The binder covers a face of a bacterial aromatic-ring-hydroxylating dioxygenase that is built mostly from β-strands, with loops at its margins. Hydrophobic side chains lie across this face, with charged ones around them. The binder is a 68-residue miniprotein that lays two helices against it. All structures here are predicted, and every change in binding is a computational model's judgment of those structures, with nothing measured.

Target sequence, which may be one domain of the enzyme: MGADVWDGDPELIADHDLLHRVQAFTNREARLLDTGRVREWLDEMIHPDIRYVIISRQLRYIEERRYLQPDTVFIYDDDHGALNARVEQQLHPQNWRINPREAYVRIGTNLEVTKGSAKDRLFVRTNWHLRRMRRQYQIDDFIYSRHDELVITPDQGFKFVKRFIAFAERGVQGRNMTLFL

Starting binder: MRILLYIDGELRYEFEDVDDMIERLFWLIFSGRISDDEGVEILYLLDEKMREQPGAEELVISIRRKHQ

The predicted pose of the binder on its target:
């Protein structure tokens, strides 16, 4: 044999003050992103060494012959520069994707916090449901697990330094991944 | 579909299916057992293997580490 065996979930941090502060941090992030304050989000909440990875899969229904496709994994891998370019694109005055007919609401839950890779790091796992309402009557729902590493800053605040996101499925509404998740 | 992950010629991890692999790979990255670059490389290889071998019962993914 020789393969390592998954030996269980990491021990969750139960410190109420820490959990409250992490929850408040992620709540502020959600508010900034849902209200289009993406420049503030990037400048205040994201560490310059950020690694931002999105994994999207297409679910195949074998019994539906007309929709059979190979199972696939789409990978988006952004650094801070790539995120900045996306922020600038979203804020460009003539970008129709950001006109006032798009609205966002996201709901985060199942917050779990564990010790991260170092003593000034935390690993944070959350589940999200993001609804995007585009133009008239176009509604997209994104359900995903989000895995974050936070750096604890010297002032006892936080910044996101790593984010890995997995979707359960890409869906037909998964194109134009200009959303911040 | 079972996935076997070899590192430097040694079988290091075994996953029950693609969903199991993705969830456990994130933990391996965040725990420092696999680097960020290694994790992303593994994900690209997974995508490649799945496209090449649709319906396979088992996929083998191999990576090499740089000198430690």
């Amino acid at each position: 044999m020789g393969a390592d065996v998954w030996d269980g979930d990491p021990e969750l941090i139960a410190d109420h003050d820490l959990l409250h502060r992490v929850q408040a941090f992620t709540n502020r992030e959600a508010r900034l992103l849902d209200t289009g304050r993406v420049r503030e989000w990037l400048d205040e909440m994201i560490h310059p060494d950020i690694r931002y990875v999105i994994i999207s899969r297409q679910l195949r229904y074998i019994e539906e012959r007309r929709y059979l496709q190979p199972d696939t994994v789409f990978i988006y891998d952004d650094d801070h520069g790539a995120l900045n370019a996306r922020v600038e694109q979203q804020l460009h005055p003539q970008n129709w994707r950001i006109n006032p007919r798009e609205a966002y609401v996201r709901i985060g839950t199942n917050l779990e916090v564990t010790k991260g890779s170092a003593k000034d790091r935390l690993f944070v796992r959350t589940n999200w449901h993001l609804r995007r309402m585009r133009r008239q009557y176009q509604i997209d729902d994104f359900i995903y697990s989000r895995h974050d590493e936070l750096v604890i800053t010297p002032d006892q605040g936080f910044k996101f330094v790593k984010r890995f996101i997995a979707f359960a499925e890409r869906g037909v509404q998964g194109r134009n991944m200009t959303l911040f998740l | 579909m079972r996935i076997l992950l070899y590192i430097d010629g040694e079988l290091r991890y075994e996953f029950e299916d693609v969903d199991d692999m993705i969830e456990r790979l994130f933990w391996l990255i965040f725990s420092g057992r696999i680097s960020d670059d290694e994790g992303v490389e593994i994900l690209y290889l997974l995508d490649e293997k799945m496209r090449e071998q649709p319906g396979a019962e088992e996929l083998v993914i191999s990576i090499r580490r740089k000198h430690q």

In the starting model, the binder's first helix sets Ile22, Phe26, Ile29 and Phe30 against a patch formed by target Ile55, Phe123, His147 and Phe164. The second helix places Leu43 on target Ile55 and Ile75. Binder Asp19, Asp36 and Asp37 form salt bridges with target Arg57, Lys162 and Arg51, respectively. Each variant is built on the current lead and compared with it, beginning with this design. Substitutions always refer to the binder.

Leu43Gly decreases predicted affinity. The leucine reaches from the second helix to target Ile55 and Ile75, and without it the model cannot place the binder reliably. Glycine removes the hydrophobic side chain and also tends to destabilize helices, so either effect could be responsible. The lead keeps Leu43.

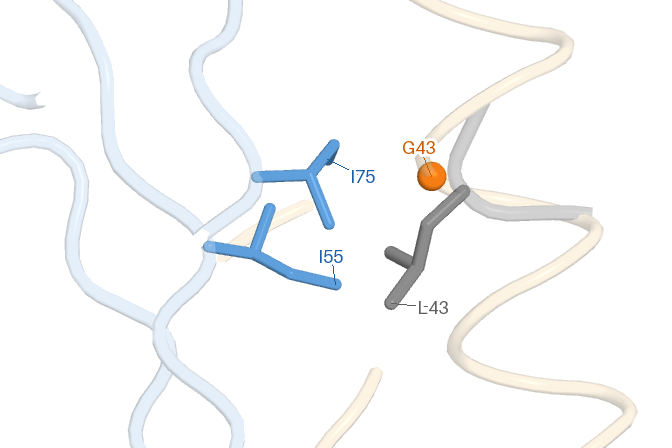
Leu43Gly beside target Ile55 and Ile75, with the old side chain in gray, the new residue in orange and target residues in blue. Here and below, any dashes link polar atoms that lie close in one sampled model; the text counts only contacts that most of the models share.

Ile22Arg, Val40Ala and Leu43Ala together rank far worse, and the variant is dropped. In the lead, Ile22 meets target Ile55 and Arg57, Val40 rests against target Arg51, and Leu43 covers the two isoleucines. The variant has no dependable docked position. Shrinking two hydrophobic side chains while bringing a positive charge near target Arg57 is plausibly costly, though the blame cannot be divided.

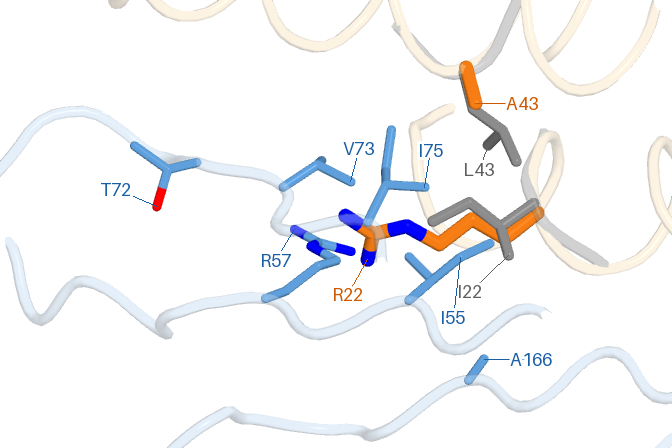
Ile22Arg and Leu43Ala laid onto the earlier pose, with target Ile55, Arg57, Val73 and Ile75.

Phe26Leu, Phe30Leu and Arg51Asn leave predicted affinity about the same, so the lead stands. Leu26 retains target Ile55, His147 and Phe164 but no longer reaches Ile165 or Ala166. Leu30 meets target Phe123 and His147, as the phenylalanine did. Binder residue 51, which leaned on target Thr72, now only grazes it and Asp71. In this combination, at least, aliphatic side chains can stand in for both rings.

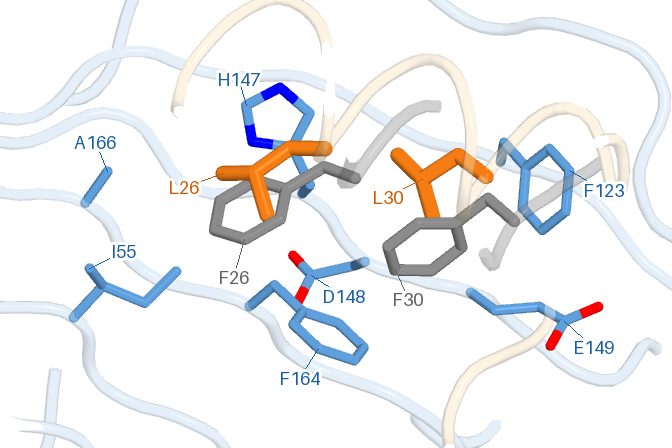
Phe26Leu and Phe30Leu among target Ile55, Phe123, His147 and Phe164.

The combination of Glu14Val, Asp36Glu and Arg51Asn is a poorer predicted binder and is set aside. Glu14, on a binder strand, only skims target Ala3 and Asp4, while Asp36 forms the salt bridge to target Lys162. Glutamate keeps the charge but adds length, which might spoil that pairing. The variant's placement is too uncertain to check this, and the other substitutions may contribute.

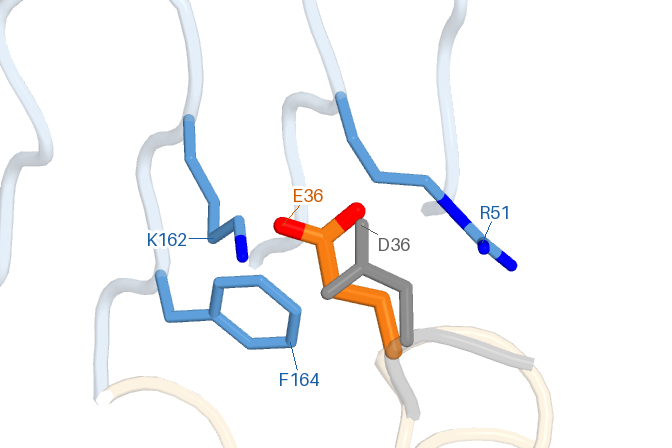
Asp36Glu laid onto the earlier pose, near target Arg51, Lys162 and Phe164.

Arg12Lys, Trp27Arg and Asp47Glu together are predicted to boost binding, and all three enter the current lead. Trp27, on the first helix, lay against target Trp6 and Pro10, whereas Arg27 forms a salt bridge with target Asp9. Elsewhere, contacts are lost. Lys12 gives up the backbone hydrogen bond and salt bridge to target Asp4, and binder Arg24 leaves target Trp6. Glu47 still touches target Val73 but no longer hydrogen-bonds to its backbone. The new charge pair is a possible source of the gain, but it is not tested alone.

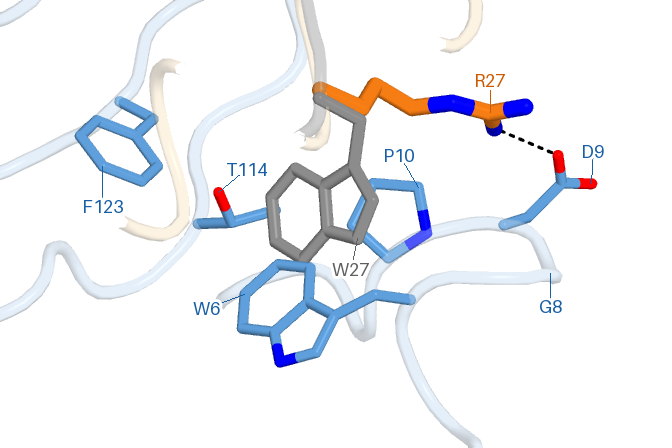
Trp27Arg with target Trp6, Asp9 and Pro10.

With Phe26Trp, Arg27Leu and Asp37Ser, predicted affinity decreases sharply, and none is kept. The model finds no trustworthy arrangement for the complex. Leucine and serine cannot make the lead's salt bridges to target Asp9 and Arg51, and tryptophan may be too bulky for the site between target Ile55, His147 and Phe164. Any of these could matter.

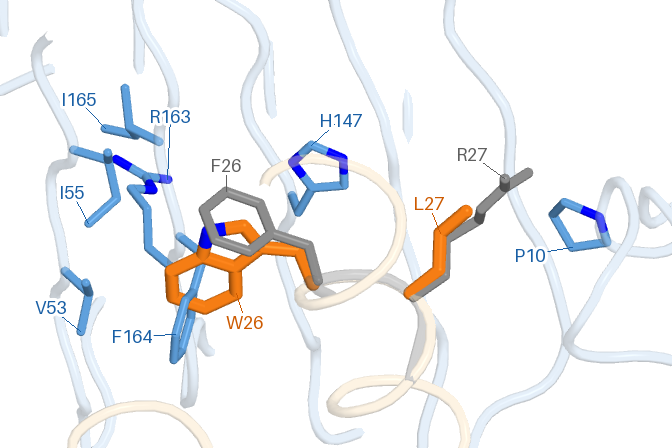
Phe26Trp and Arg27Leu laid onto the earlier pose, with target Pro10, Ile55, His147 and Phe164.

Val40His, on its own, ranks far worse and is discarded. The valine sits on the second helix against target Arg51 and Asp77, and with histidine there the binder's position becomes uncertain. A likely reading is that the space is tight and cannot take a larger, polar ring, even with charged neighbors.

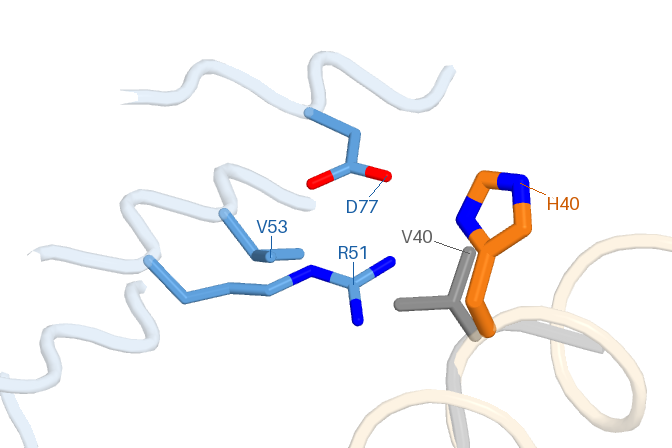
Val40His laid onto the earlier pose, beside target Arg51, Val53 and Asp77.

Ile22Trp, Glu47Tyr and Arg51Tyr make little difference to predicted binding, and the lead is unchanged. The binder does move, however. Trp22 lies on target Ala166, and Tyr51 meets target Arg57, Pro70 and Arg170. Tyr47 trades target Val73 for a site that includes Ile55 and Arg57, hydrogen-bonding to the backbone of Phe167. Meanwhile, binder Val18 and Asp19 lose target Arg57, and Phe26 loses target Ile55. The new aromatic contacts appear only to offset what the shift costs.

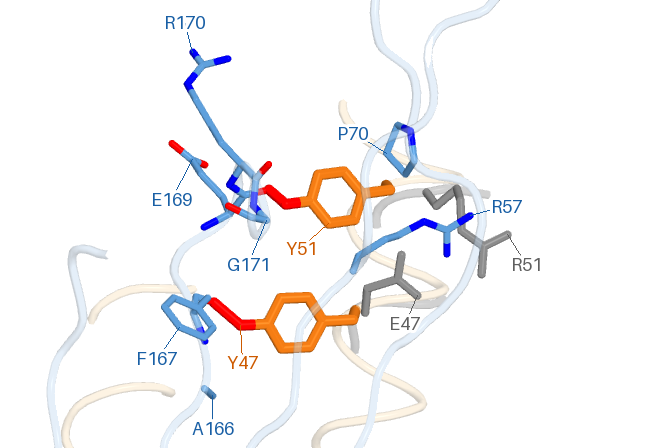
Glu47Tyr and Arg51Tyr with the old binder laid onto the new pose, near target Arg57, Pro70, Phe167 and Arg170.

Phe26Ile increases predicted affinity by a large margin and is carried into the current lead. Isoleucine keeps target Ile55, His147 and Phe164 while giving up Ile165 and Ala166. Binder Val40 gains target Phe164, and Glu47 loses target Val73. The contacts alone do not explain so large a gain. Perhaps the compact, branched side chain lets the helices seat more comfortably. Leucine reached the same target residues earlier without a gain, but it came with other substitutions.

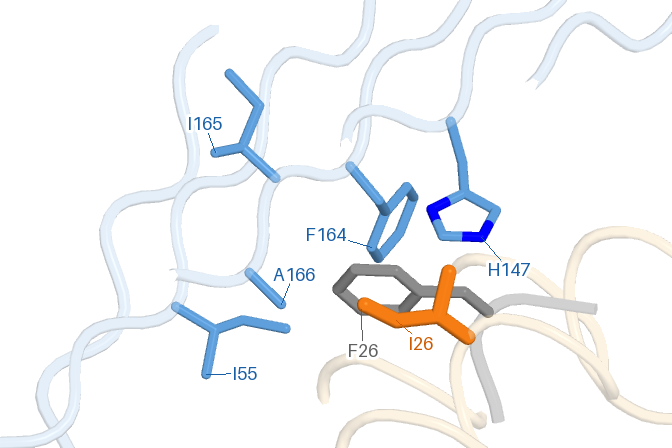
Phe26Ile against target Ile55, His147, Phe164, Ile165 and Ala166.

Arg24Lys with Tyr44Arg gives a better predicted binder, and the current lead takes both. On the first helix, Arg24 only brushed target Val5, whereas Lys24 lies against target Trp6, where an aromatic ring is a suitable partner for its aliphatic stem and positive tip. Arg44 gives up the tyrosine's firm contact with target Ile75 and just skirts Ile75 and Asp77. Binder Glu47 regains target Val73, while Val40 loses target Arg51 and Phe164. The two substitutions cannot be credited separately.

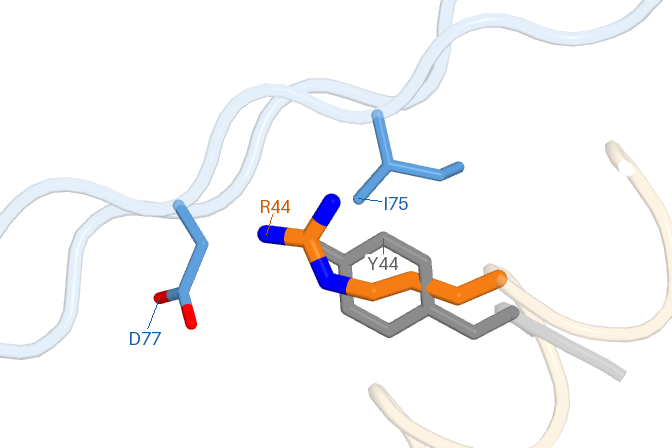
Tyr44Arg near target Ile75 and Asp77.

Phe30Leu paired with Glu47Tyr is predicted to diminish binding greatly, and the pair is left behind. Phe30 now spans target Phe123, His147, Asp148, Lys162 and Phe164, of which leucine keeps only Phe123 and Lys162. Tyr47 again reaches the backbone of target Phe167, and again the binder shifts, pulling its Val18 and Asp19 off target Arg57 and its Ile22 off target Ile55. Each substitution appeared earlier in a neutral variant, so the cost seems to depend on context.

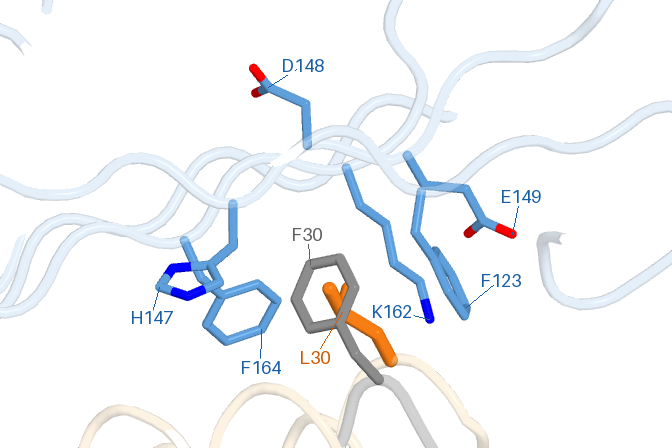
Phe30Leu among target Phe123, His147, Asp148, Lys162 and Phe164.

Phe30Tyr and Arg44Met rank about level with the current lead, which stays in place. Tyrosine preserves the phenylalanine's contacts and adds a hydrogen bond to the backbone of target His147. Met44 restores a hydrophobic contact with target Ile75, and binder Glu47 hydrogen-bonds to that residue's backbone. These additions bring no net predicted gain, possibly because polar groups must shed water to make such bonds.

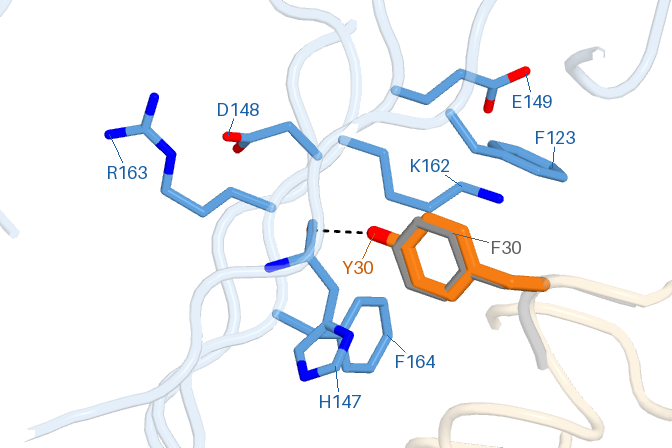
Phe30Tyr with target Phe123, His147, Asp148, Lys162 and Phe164.

Ile26Phe is expected to hurt binding, so the isoleucine remains. The ring recovers target Ile165 and Ala166, while binder Asp36 loses touch with target Arg51. This reversal agrees with the earlier single substitution: touching more of the target from position 26 does not make for a better predicted fit.

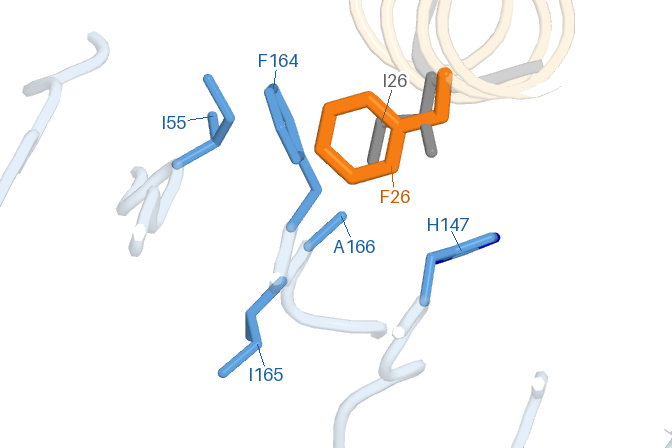
Ile26Phe against target Ile55, His147, Phe164, Ile165 and Ala166.

Lys24Arg and Phe30Met together decrease predicted affinity and are not adopted. Arg24 finds no lasting partner, so the lysine's contact with target Trp6 disappears. Met30 holds most of the ring's neighbors but loses target Asp148. Binder Asp36 also leaves target Arg51, although Lys12 picks up a backbone hydrogen bond to target Asp4. Either the lost tryptophan contact or the exchange of a flat ring for a flexible chain could account for the decline.

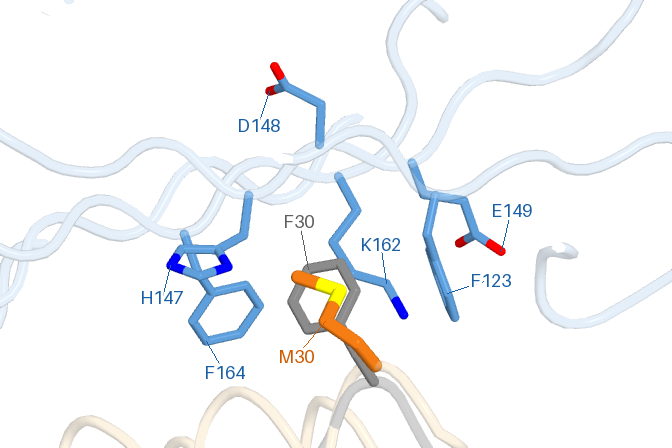
Phe30Met among target Phe123, His147, Asp148, Lys162 and Phe164.

The variant with Leu43Val and Met50Glu ranks worse and goes no further. Valine still touches target Ile55 and Ile75. Met50, further along the second helix, lay across target Asp71, Thr72 and Val73. Glutamate instead forms a salt bridge with target Arg57 and a hydrogen bond to the Val73 backbone, while binder Glu47 loses Val73. The polar bonds may not repay the lost packing, or the shorter valine may fill its site less well.

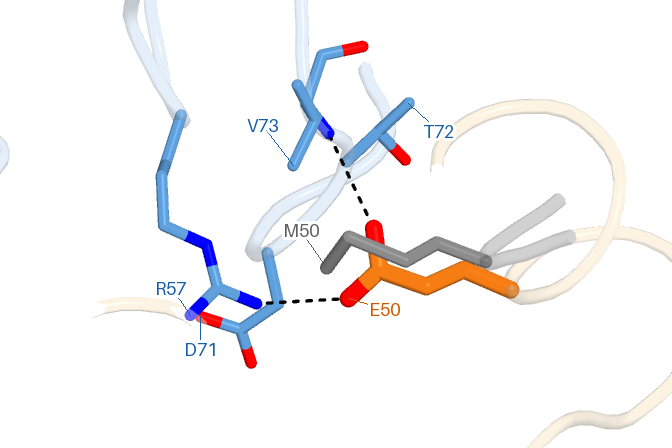
Met50Glu near target Arg57, Asp71, Thr72 and Val73.

Ile22Lys is predicted to diminish binding, and the lead retains isoleucine. Lysine still touches target Ile55 and adds a hydrogen bond to the backbone of target Phe167, so lost contacts do not explain the result. The cost may come from partly burying a charge close to target Arg57, which would also fit the earlier variant containing Arg22.

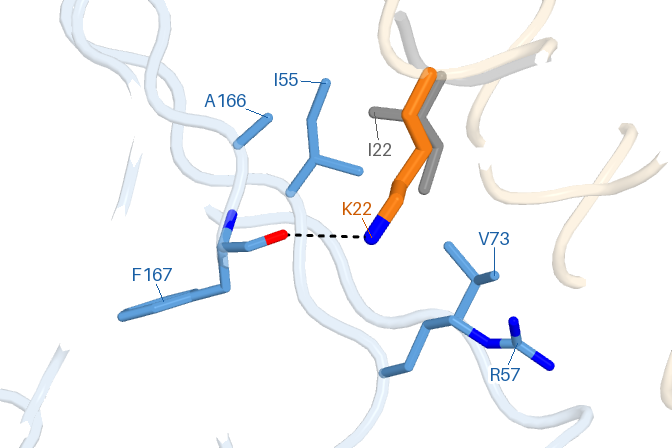
Ile22Lys with target Ile55, Arg57, Val73 and Phe167.

The best design overall carries Arg12Lys, Arg24Lys, Phe26Ile, Trp27Arg, Tyr44Arg and Asp47Glu. It ranks far better than the starting binder, and its interface is predicted with confidence.

Final binder: MRILLYIDGELKYEFEDVDDMIEKLIRLIFSGRISDDEGVEILRLLEEKMREQPGAEELVISIRRKHQ

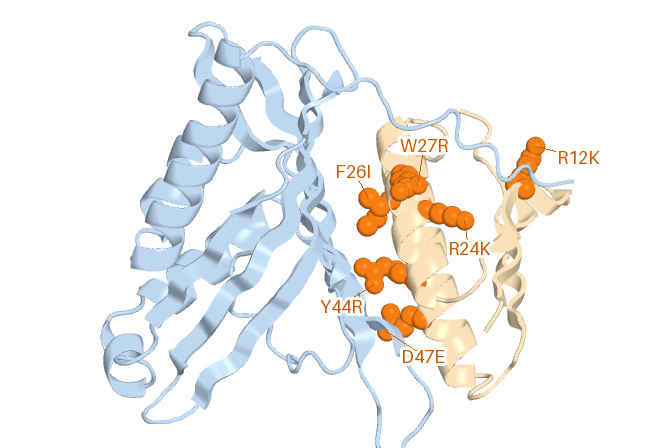
The final complex, with the target in pale blue, the binder in pale orange and side chains that differ from the start as orange spheres.

Against this target, the predictions favor a closely fitted hydrophobic center. The clearest preference is for isoleucine over phenylalanine at binder position 26, facing target Ile55, His147 and Phe164. Around it, they favor an uncharged side chain such as Ile22 on target Ile55, Leu43 across target Ile55 and Ile75, and a small valine at 40. Phenylalanine suits position 30 beside target Phe123 and His147, and tyrosine appears tolerated there.

At the rim, the best model keeps binder Asp19, Asp36 and Asp37 paired with target Arg57, Lys162 and Arg51. It also places Lys24 on target Trp6, and Glu47 and Met50 along target Val73. These roles are less certain, since none was tested alone. The salt bridge from binder Arg27 is not among the final model's contacts, so it should not be treated as essential.

The predictions argue against glycine at 43, histidine at 40 and a positive charge at 22. They also suggest caution with tyrosine at 47, which accompanied a shifted binder both times it appeared. On this surface, they favor side chains that fit the available space over those that merely add contacts or hydrogen bonds.